# A helical minibinder against a DUF5634 family protein

The surface that this binder covers on its target, a DUF5634 family protein from Amphibacillus, is built from strands and adjoining loops. Leucines and a phenylalanine form a nonpolar patch, with glutamates and arginines around it. The binder has 63 residues, and two of its three helices lie against the target.

Target sequence: MQQLYYADVHRHLANNLKQIQQQHQFEHLTIYEKNIENEILHLGYEIKRKQTTFRIYLRYLKLEQQSLLPFTPVWTCEKIEDNHLTKRGYDSFLEALLSINKQTYPSDKKQSS

Starting binder: QQSEEEQEKFMKLMRKAAKLIKEDYGGDNEDYREYQVEFFEELAKFYGLSPYFVYYFIKLLEQ

The predicted pose of the binder on its target:
């Protein structure tokens, strides 16, 4: 893992956005960015599918000069509904993206009973 | 002195970073330590700190 410039990360997300939308036909797909306490940045996509909103992103430490240092190469998927559900451990963006199908149905969630 | 609050904030952030890295790998996978080392090595490089500092730093965070 190495430091990155924010502009490069954002451009990469923007360049891939059209391809992702074409391949998966989501109701809504935008770049997701959230600052946590001015120190941590989440960057990825916000996706709406079957009236459910998800956020798939990497987590970064914000450094000076608009540099970012990713904590890990591992993706996070948040389900944004009445009960916020967060799942981590996705080794690739595609793995996290495909998990959305399972998280849209209650019986397919990675929840312990 | 002047940075006592800054030192506490920095250490809190670094503990949070170590925890975030561990959480991404489920906490049971020892591979998370390798990523913690890599993260702090890159952070040390960014600030011009000795890589030797990284091992002391990780030990402090594990307490």
């Amino acid at each position: 893992m190495q430091q990155l410039y924010y502009a490069d990360v954002h451009r990469h997300l923007a360049n891939n956005l059209k391809q992702i939308q074409q391949q998966h036909q989501f109701e809504h797909l935008t770049i997701y960015e959230k600052n946590i306490e001015n120190e941590i940045l989440h960057l990825g996509y916000e996706i709406k599918r079957k009236q459910t909103t998800f956020r798939i992103y990497l987590r970064y430490l914000k450094l000076e000069q608009q540099s970012l240092l990713p904590f890990t190469p591992v993706w996070t998927c948040e389900k944004i509904e009445d009960n916020h559900l967060t799942k981590r451990g996705y080794d690739s963006f595609l793995e996290a993206l495909l998990s959305i199908n399972k998280q849209t149905y209650p019986s397919d969630k990675k929840q312990s009973s | 002195q002047q940075s006592e609050e800054e030192q506490e904030k920095f250490m809190k952030l670094m503990r949070k970073a170590a925890k975030l890295i561990k959480e991404d790998y489920g906490g049971d996978n020892e591979d998370y330590r390798e990523y913690q080392v890599e993260f702090f090595e890159e952070l040390a490089k960014f600030y011009g700190l000795s890589p030797y500092f990284v091992y002391y730093f990780i030990k402090l965070l594990e307490q």

At the start, the binder's first helix runs from target E37 and E39, past F71, to R59. Its second helix covers target L61, L63 and L69 and reaches the target's N-terminus. All structures and changes in binding described here are computed predictions, not measurements. Each trial mutates the best binder so far, called the parent.

## Trial 1: Y35->D/L43->I

With Y35->D/L43->I, predicted binding is greatly reduced. In the parent, Y35 rests against target M1 and P73, and L43 against target L61 and L69. A short carboxylate and a β-branched side chain may fit these nonpolar sites poorly, but the variant cannot be placed reliably enough to tell.

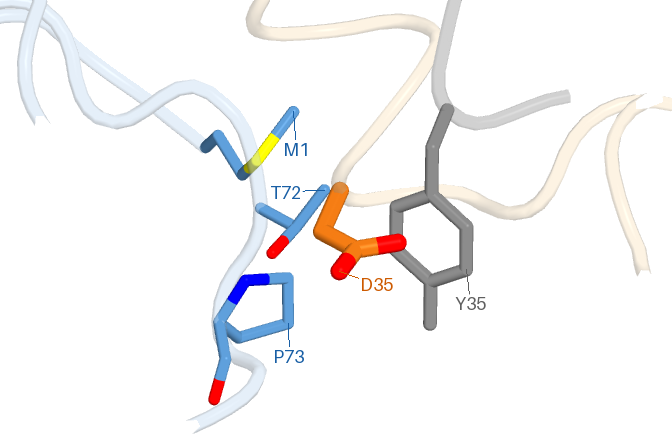
Y35->D overlaid on the parent's pose, with the old side chain gray, the new one orange, and target M1, T72 and P73 blue. In every panel, a dashed line is a polar contact in that particular model; the text counts only contacts that most of the models share.

## Trial 2: I21->F/E42->Y/L43->Y

The I21->F/E42->Y/L43->Y variant is predicted to bind far worse. All three rings keep the old partners, while Y42 adds a hydrogen bond to the backbone of target Q3 and Y43 reaches target L63. Elsewhere, binder D24 loses its backbone hydrogen bond to target G89 and F46 leaves target Q3, so the added bulk may alter how the helices sit.

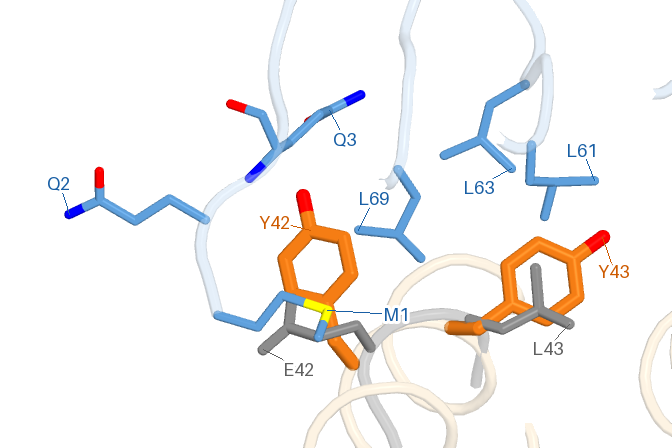
E42->Y and L43->Y with target M1, Q3, L61, L63 and L69.

## Trial 3: F46->Y/L60->A

F46->Y/L60->A leaves predicted binding essentially unchanged, and the parent is retained. Y46 preserves the ring's contacts with target Q3 and L63, and hydrogen bonds to the backbone of target E64 without evident net benefit. Binder position 60, on the third helix, has no lasting contact with the target in either form.

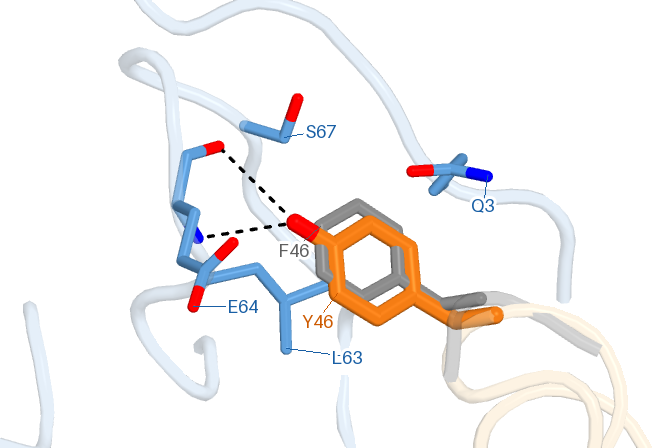
F46->Y with target Q3, L63, E64 and S67.

## Trial 4: Y35->R/L43->F/Y47->T

With Y35->R/L43->F/Y47->T, predicted binding is improved, and this variant becomes the parent. On the second helix, R35 trades the tyrosine's contacts with target M1 and P73 for hydrogen bonds to the backbone of target P70 and F71, and lies against T72. Arginine's long reach and multiple donors suit the exposed carbonyls of a loop.

F43 keeps target L61 and L69 and adds L63, spreading a broader nonpolar face over the leucines. Position 47 only grazes target L63 before and after. R35 and F43 are both plausible contributors, though the trial does not separate the three mutations.

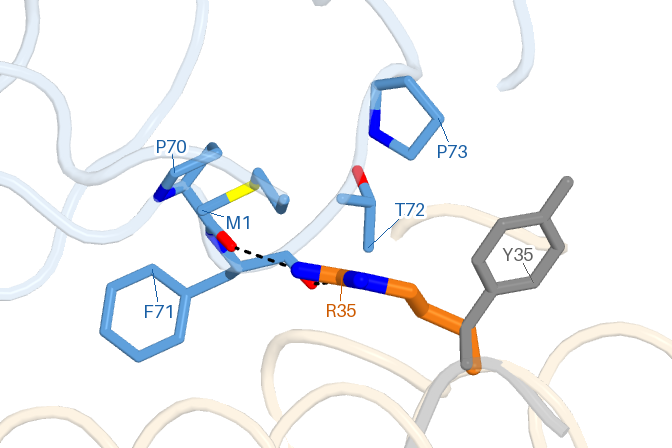
Y35->R with target M1, P70, F71, T72 and P73.

## Trial 5: L20->M/F39->N

L20->M/F39->N is predicted to be highly damaging, and no dependable bound structure emerges. The parent's L20 touches target R59 and F71, while its F39 sits among target L61, L69, P70 and F71. A small polar amide probably cannot replace that ring, although the methionine may also matter.

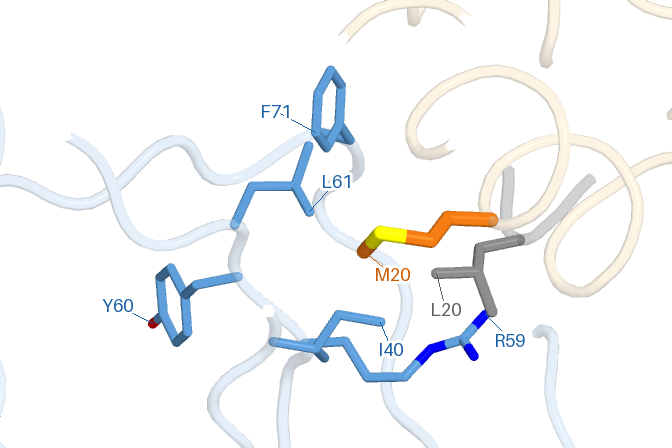
L20->M with target I40, R59, L61 and F71.

## Trial 6: L20->Q/F43->W

After L20->Q/F43->W, predicted affinity decreases sharply. Q20 hydrogen bonds to target R59 but gives up leucine's packing against R59 and F71. W43 leaves target L61 and L63, touching L69 and P70 instead. Both mutations appear to cost nonpolar coverage, despite the larger ring.

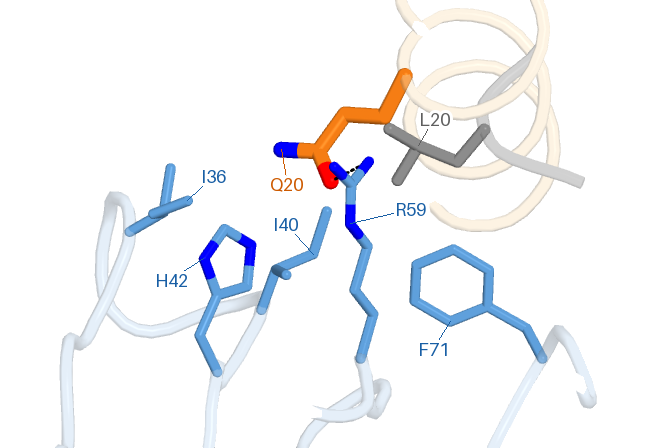
L20->Q with target I40, H42, R59 and F71.

## Trial 7: E5->A/K16->L/R35->W

E5->A/K16->L/R35->W underperforms the parent in silico by a wide margin. L16 still touches target I40 but cannot form lysine's salt bridge to target E37. W35 turns to target M1 and P73, abandoning the hydrogen bonds to the loop backbone. Binder position 5 makes no stable contact, so the lost polar links are the likelier cause.

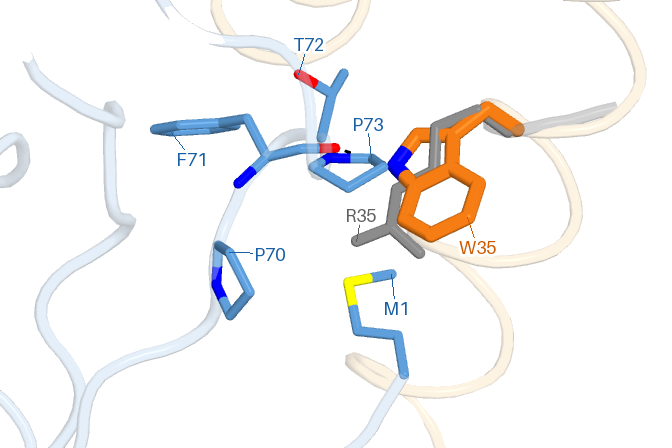
R35->W with target M1, P70, F71, T72 and P73.

## Trial 8: F39->A/E42->L

For F39->A/E42->L, predicted binding is much reduced. Alanine removes the ring from the middle of the target's nonpolar patch, and leucine replaces a glutamate that lies along target M1 and L69. An unfilled space at binder position 39 is a reasonable explanation, but the variant's placement is too uncertain to confirm it.

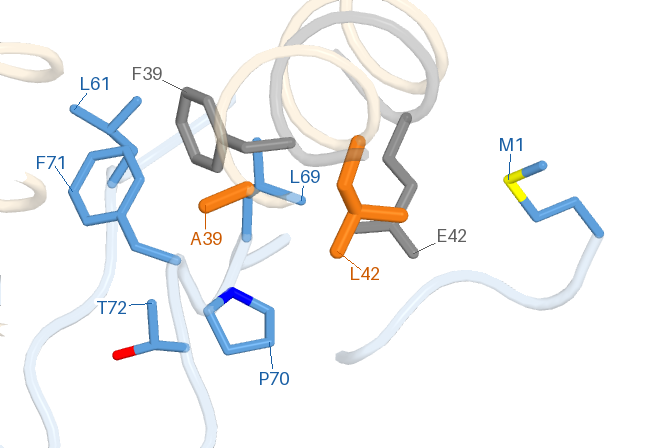
F39->A and E42->L with target M1, L61, L69, P70 and F71.

## Trial 9: K16->F/K45->Y/F46->W

The K16->F/K45->Y/F46->W variant is predicted to bind much worse, and its contacts cannot be assigned. In the parent, K16 pairs with target E37, K45 just brushes target M1, and F46 meets target M1, Q3 and L69. Losing the charge pair or crowding the target's N-terminus could each contribute.

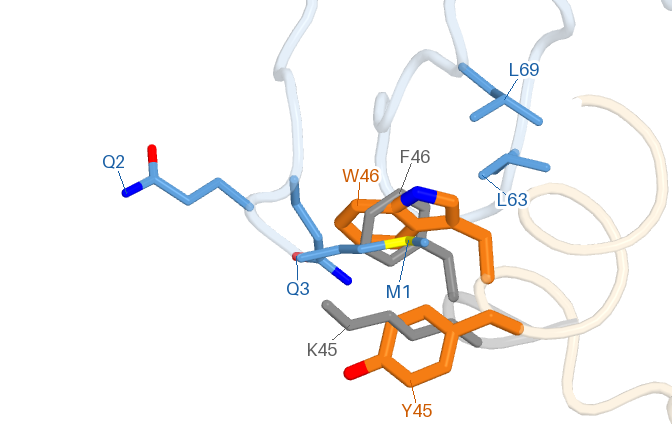
K45->Y and F46->W with target M1, Q2, Q3, L63 and L69.

## Trial 10: L13->K/I21->S

L13->K/I21->S brings a large decrease in predicted affinity, with no trustworthy model of the complex. The parent's first helix sets L13 against target L61, and I21 against target F71 and T72. Serine may be too small and polar to replace isoleucine, while the share due to lysine is unknown.

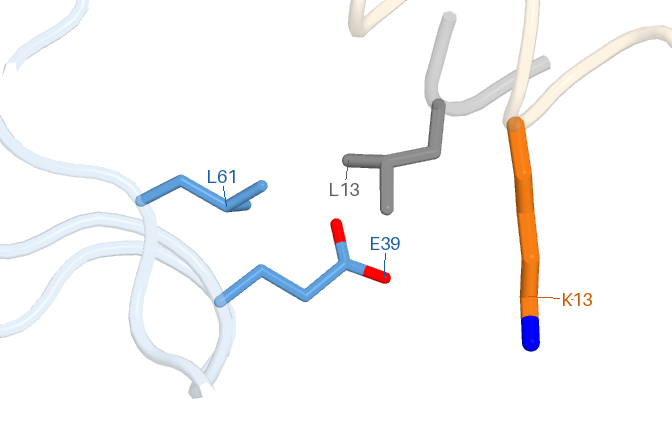
L13->K overlaid on the parent's pose, with target E39 and L61.

## Trial 11: L20->M/D24->E/R35->Y

Together, L20->M/D24->E/R35->Y are predicted to be strongly damaging. M20 retains leucine's contacts. E24 keeps the salt bridge to target R59 but loses the one to R88, along with contact to V74. Y35 hydrogen bonds to the backbone of target P70 but not F71. Binder F39 and F43 also lose target L61 and L69 respectively, suggesting that changes along the loop disturb the neighbouring packing.

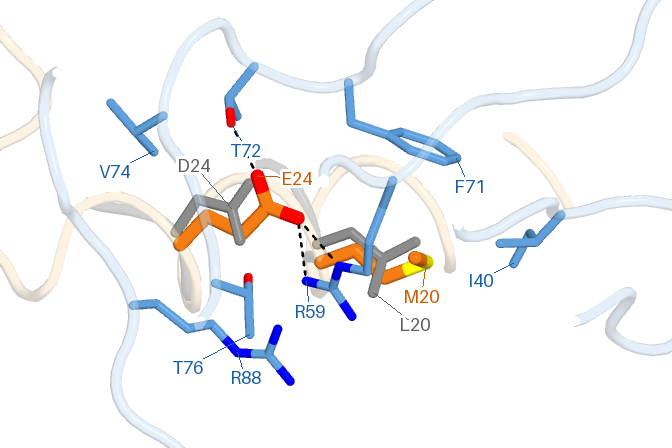
L20->M and D24->E with target I40, R59, F71, T72, V74 and R88.

## Trial 12: I21->T/F43->Q

With I21->T/F43->Q, predicted binding is severely reduced. T21 scarcely reaches target F71, and Q43 exchanges the target's leucines for P70. The whole binder shifts, and its D24 loses a hydrogen bond to target T72. The two original nonpolar side chains may help hold the helices in register.

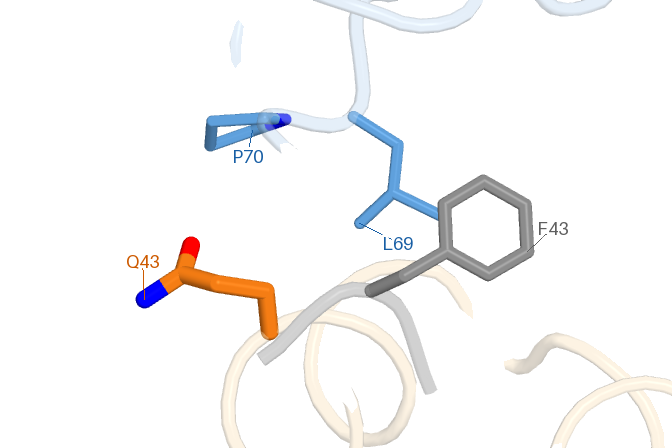
F43->Q with target L69 and P70, the parent overlaid on the variant's pose.

## Trial 13: L20->D/I21->M/F46->S

L20->D/I21->M/F46->S greatly underperforms in silico. D20 gains salt bridges to target R59 and R88 but leaves F71, while binder E23 loses its own bridge to target R59. M21 keeps isoleucine's partners, and S46 replaces broad ring packing with a hydrogen bond to target Q3. The new polar contacts apparently fail to repay the lost nonpolar burial.

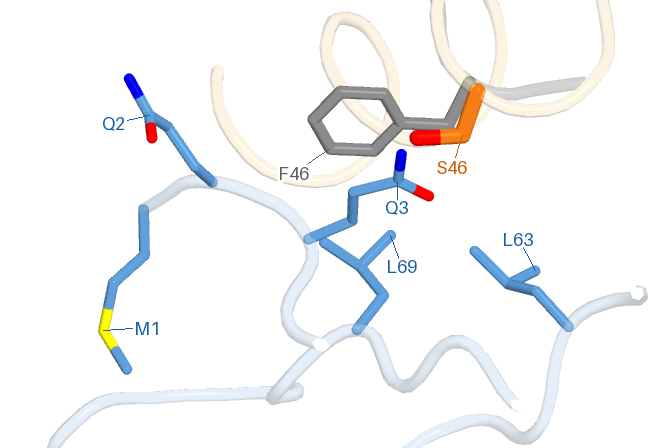
F46->S with target M1, Q2, Q3, L63 and L69.

## Trial 14: L20->V/Y25->F

The L20->V/Y25->F variant is predicted to bind far worse. Valine shortens the side chain facing target R59 and F71, and phenylalanine removes the hydroxyl from the ring against target T72 and V74. No reliable pose is available to explain why such modest changes cost so much.

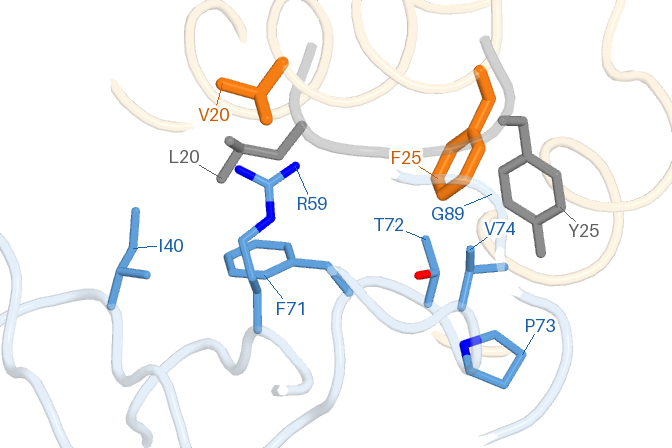
L20->V and Y25->F overlaid on the parent's pose, with target R59, F71, T72 and V74.

## Trial 15: L13->I/I21->M/E23->D

Following L13->I/I21->M/E23->D, predicted affinity decreases steeply. I13 still meets target L61, and M21 still meets target F71 and T72. D23, one methylene shorter than glutamate, no longer bridges to target R59, and binder D24 loses its backbone bond to target G89. The shorter reach may matter, as may the altered shapes at the other two positions.

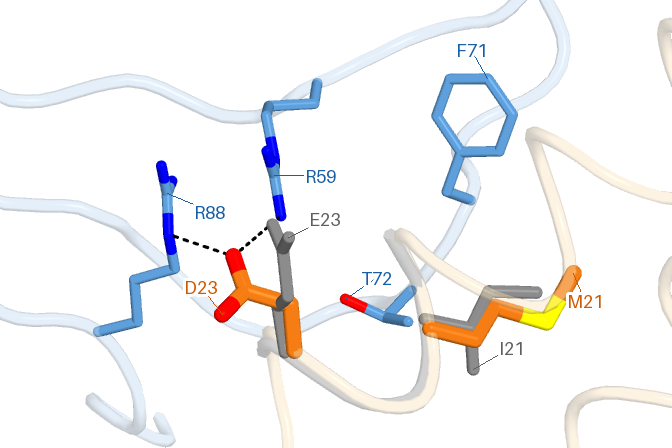
I21->M and E23->D with target R59, F71, T72 and R88.

## Trial 16: L13->R/L60->E

L13->R/L60->E is predicted to be advantageous, and both mutations pass into the new parent. R13 gives up leucine's contact with target L61 to lie against target E39 and form a salt bridge with it. This position borders both nonpolar and acidic surface, so a long cationic side chain can find a partner there. E60 makes no persistent target contact, which makes the salt bridge the more direct explanation, although neither mutation is tested alone.

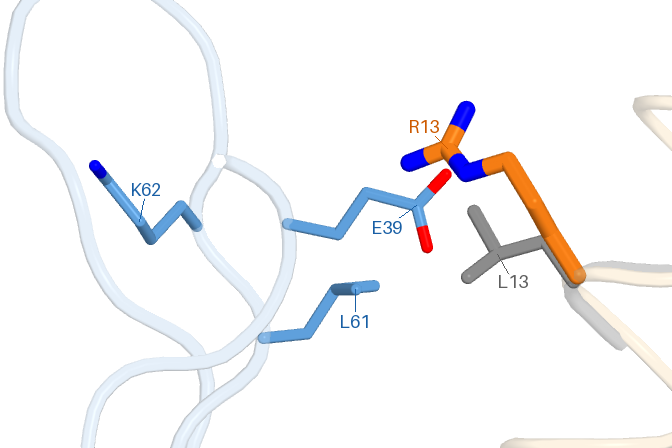
L13->R with target E39, L61 and K62.

## Trial 17: L20->V/E42->A

With L20->V/E42->A, predicted binding is greatly reduced. V20 keeps target R59 and F71 but no longer reaches I40, and A42 loses target M1 and L69. Binder R35 also loses its hydrogen bonds to the target loop. The longer side chains may therefore support contacts beyond their own.

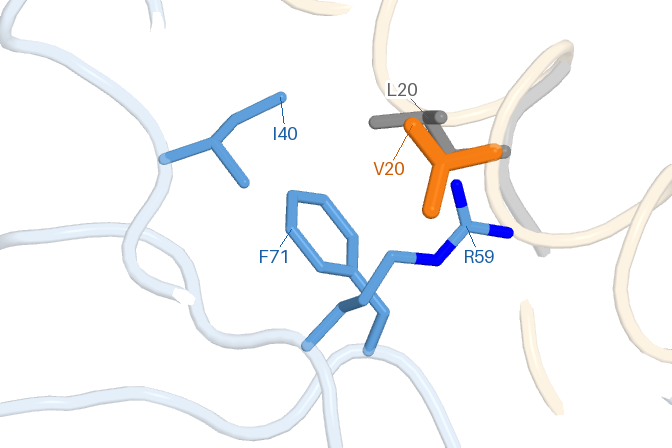
L20->V with target I40, R59 and F71.

## Trial 18: Q1->H/D24->E

The Q1->H/D24->E variant is predicted to bind much worse. Binder position 1 has no steady partner either way. D24 bridges target R59 and R88, hydrogen bonds to T72, touches V74 and pairs its backbone with G89, whereas E24 keeps only R59. Binder R13 also loses its salt bridge to target E39. The extra methylene probably disrupts a closely fitted polar network.

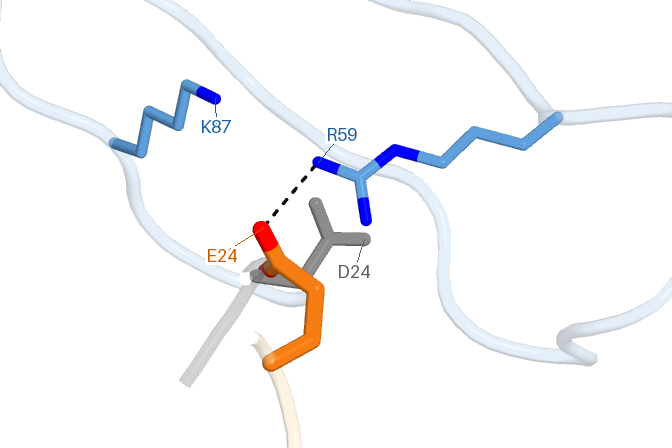
D24->E with target R59 and K87, the parent overlaid on the variant's pose.

## The resulting design and the target's preferences

The best design is the variant from trial 16. It carries L13->R/Y35->R/L43->F/Y47->T/L60->E, is predicted to bind better than the starting binder, and has a confidently modelled interface.

Final binder: QQSEEEQEKFMKRMRKAAKLIKEDYGGDNEDYRERQVEFFEEFAKFTGLSPYFVYYFIKELEQ

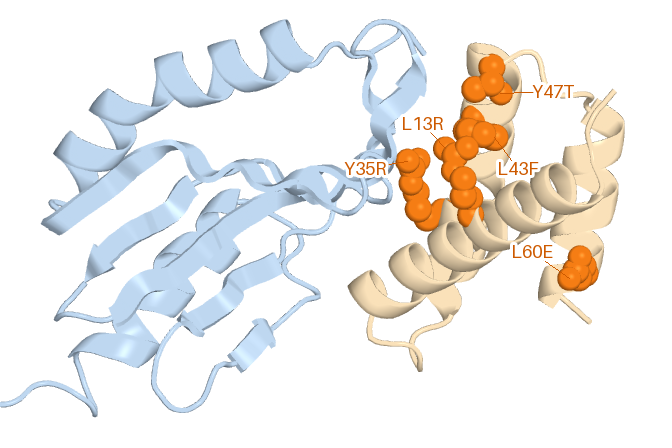
The whole final complex, with the target pale blue, the binder pale orange, and side chains that differ from the start as orange spheres.

The predictions favor a nonpolar centre with closely matched shapes. Binder A17, L20 and I21 gather around target F71, while binder F39, F43 and F46 cover the target's L61, L63 and L69. Binder Y25 extends the packing to target T72 and V74, and binder E42 extends it to target M1. Tyrosine appears tolerated at binder position 46, at least in the starting design.

Around that centre, they favor charged side chains of suitable length. Binder R13 and K16 face target E39 and E37, binder E23 reaches target R59, and binder D24 engages both target R59 and R88. Binder R35 donates hydrogen bonds to the backbone of target P70 and F71.

Because every trial combines mutations, preferences at single positions remain inferences. On that basis, the predictions disfavor small or polar residues at binder positions 20, 21, 39, 43 and 46, tryptophan at 35, 43 or 46, removal of the charge at 16, and exchanges between aspartate and glutamate at 23 or 24.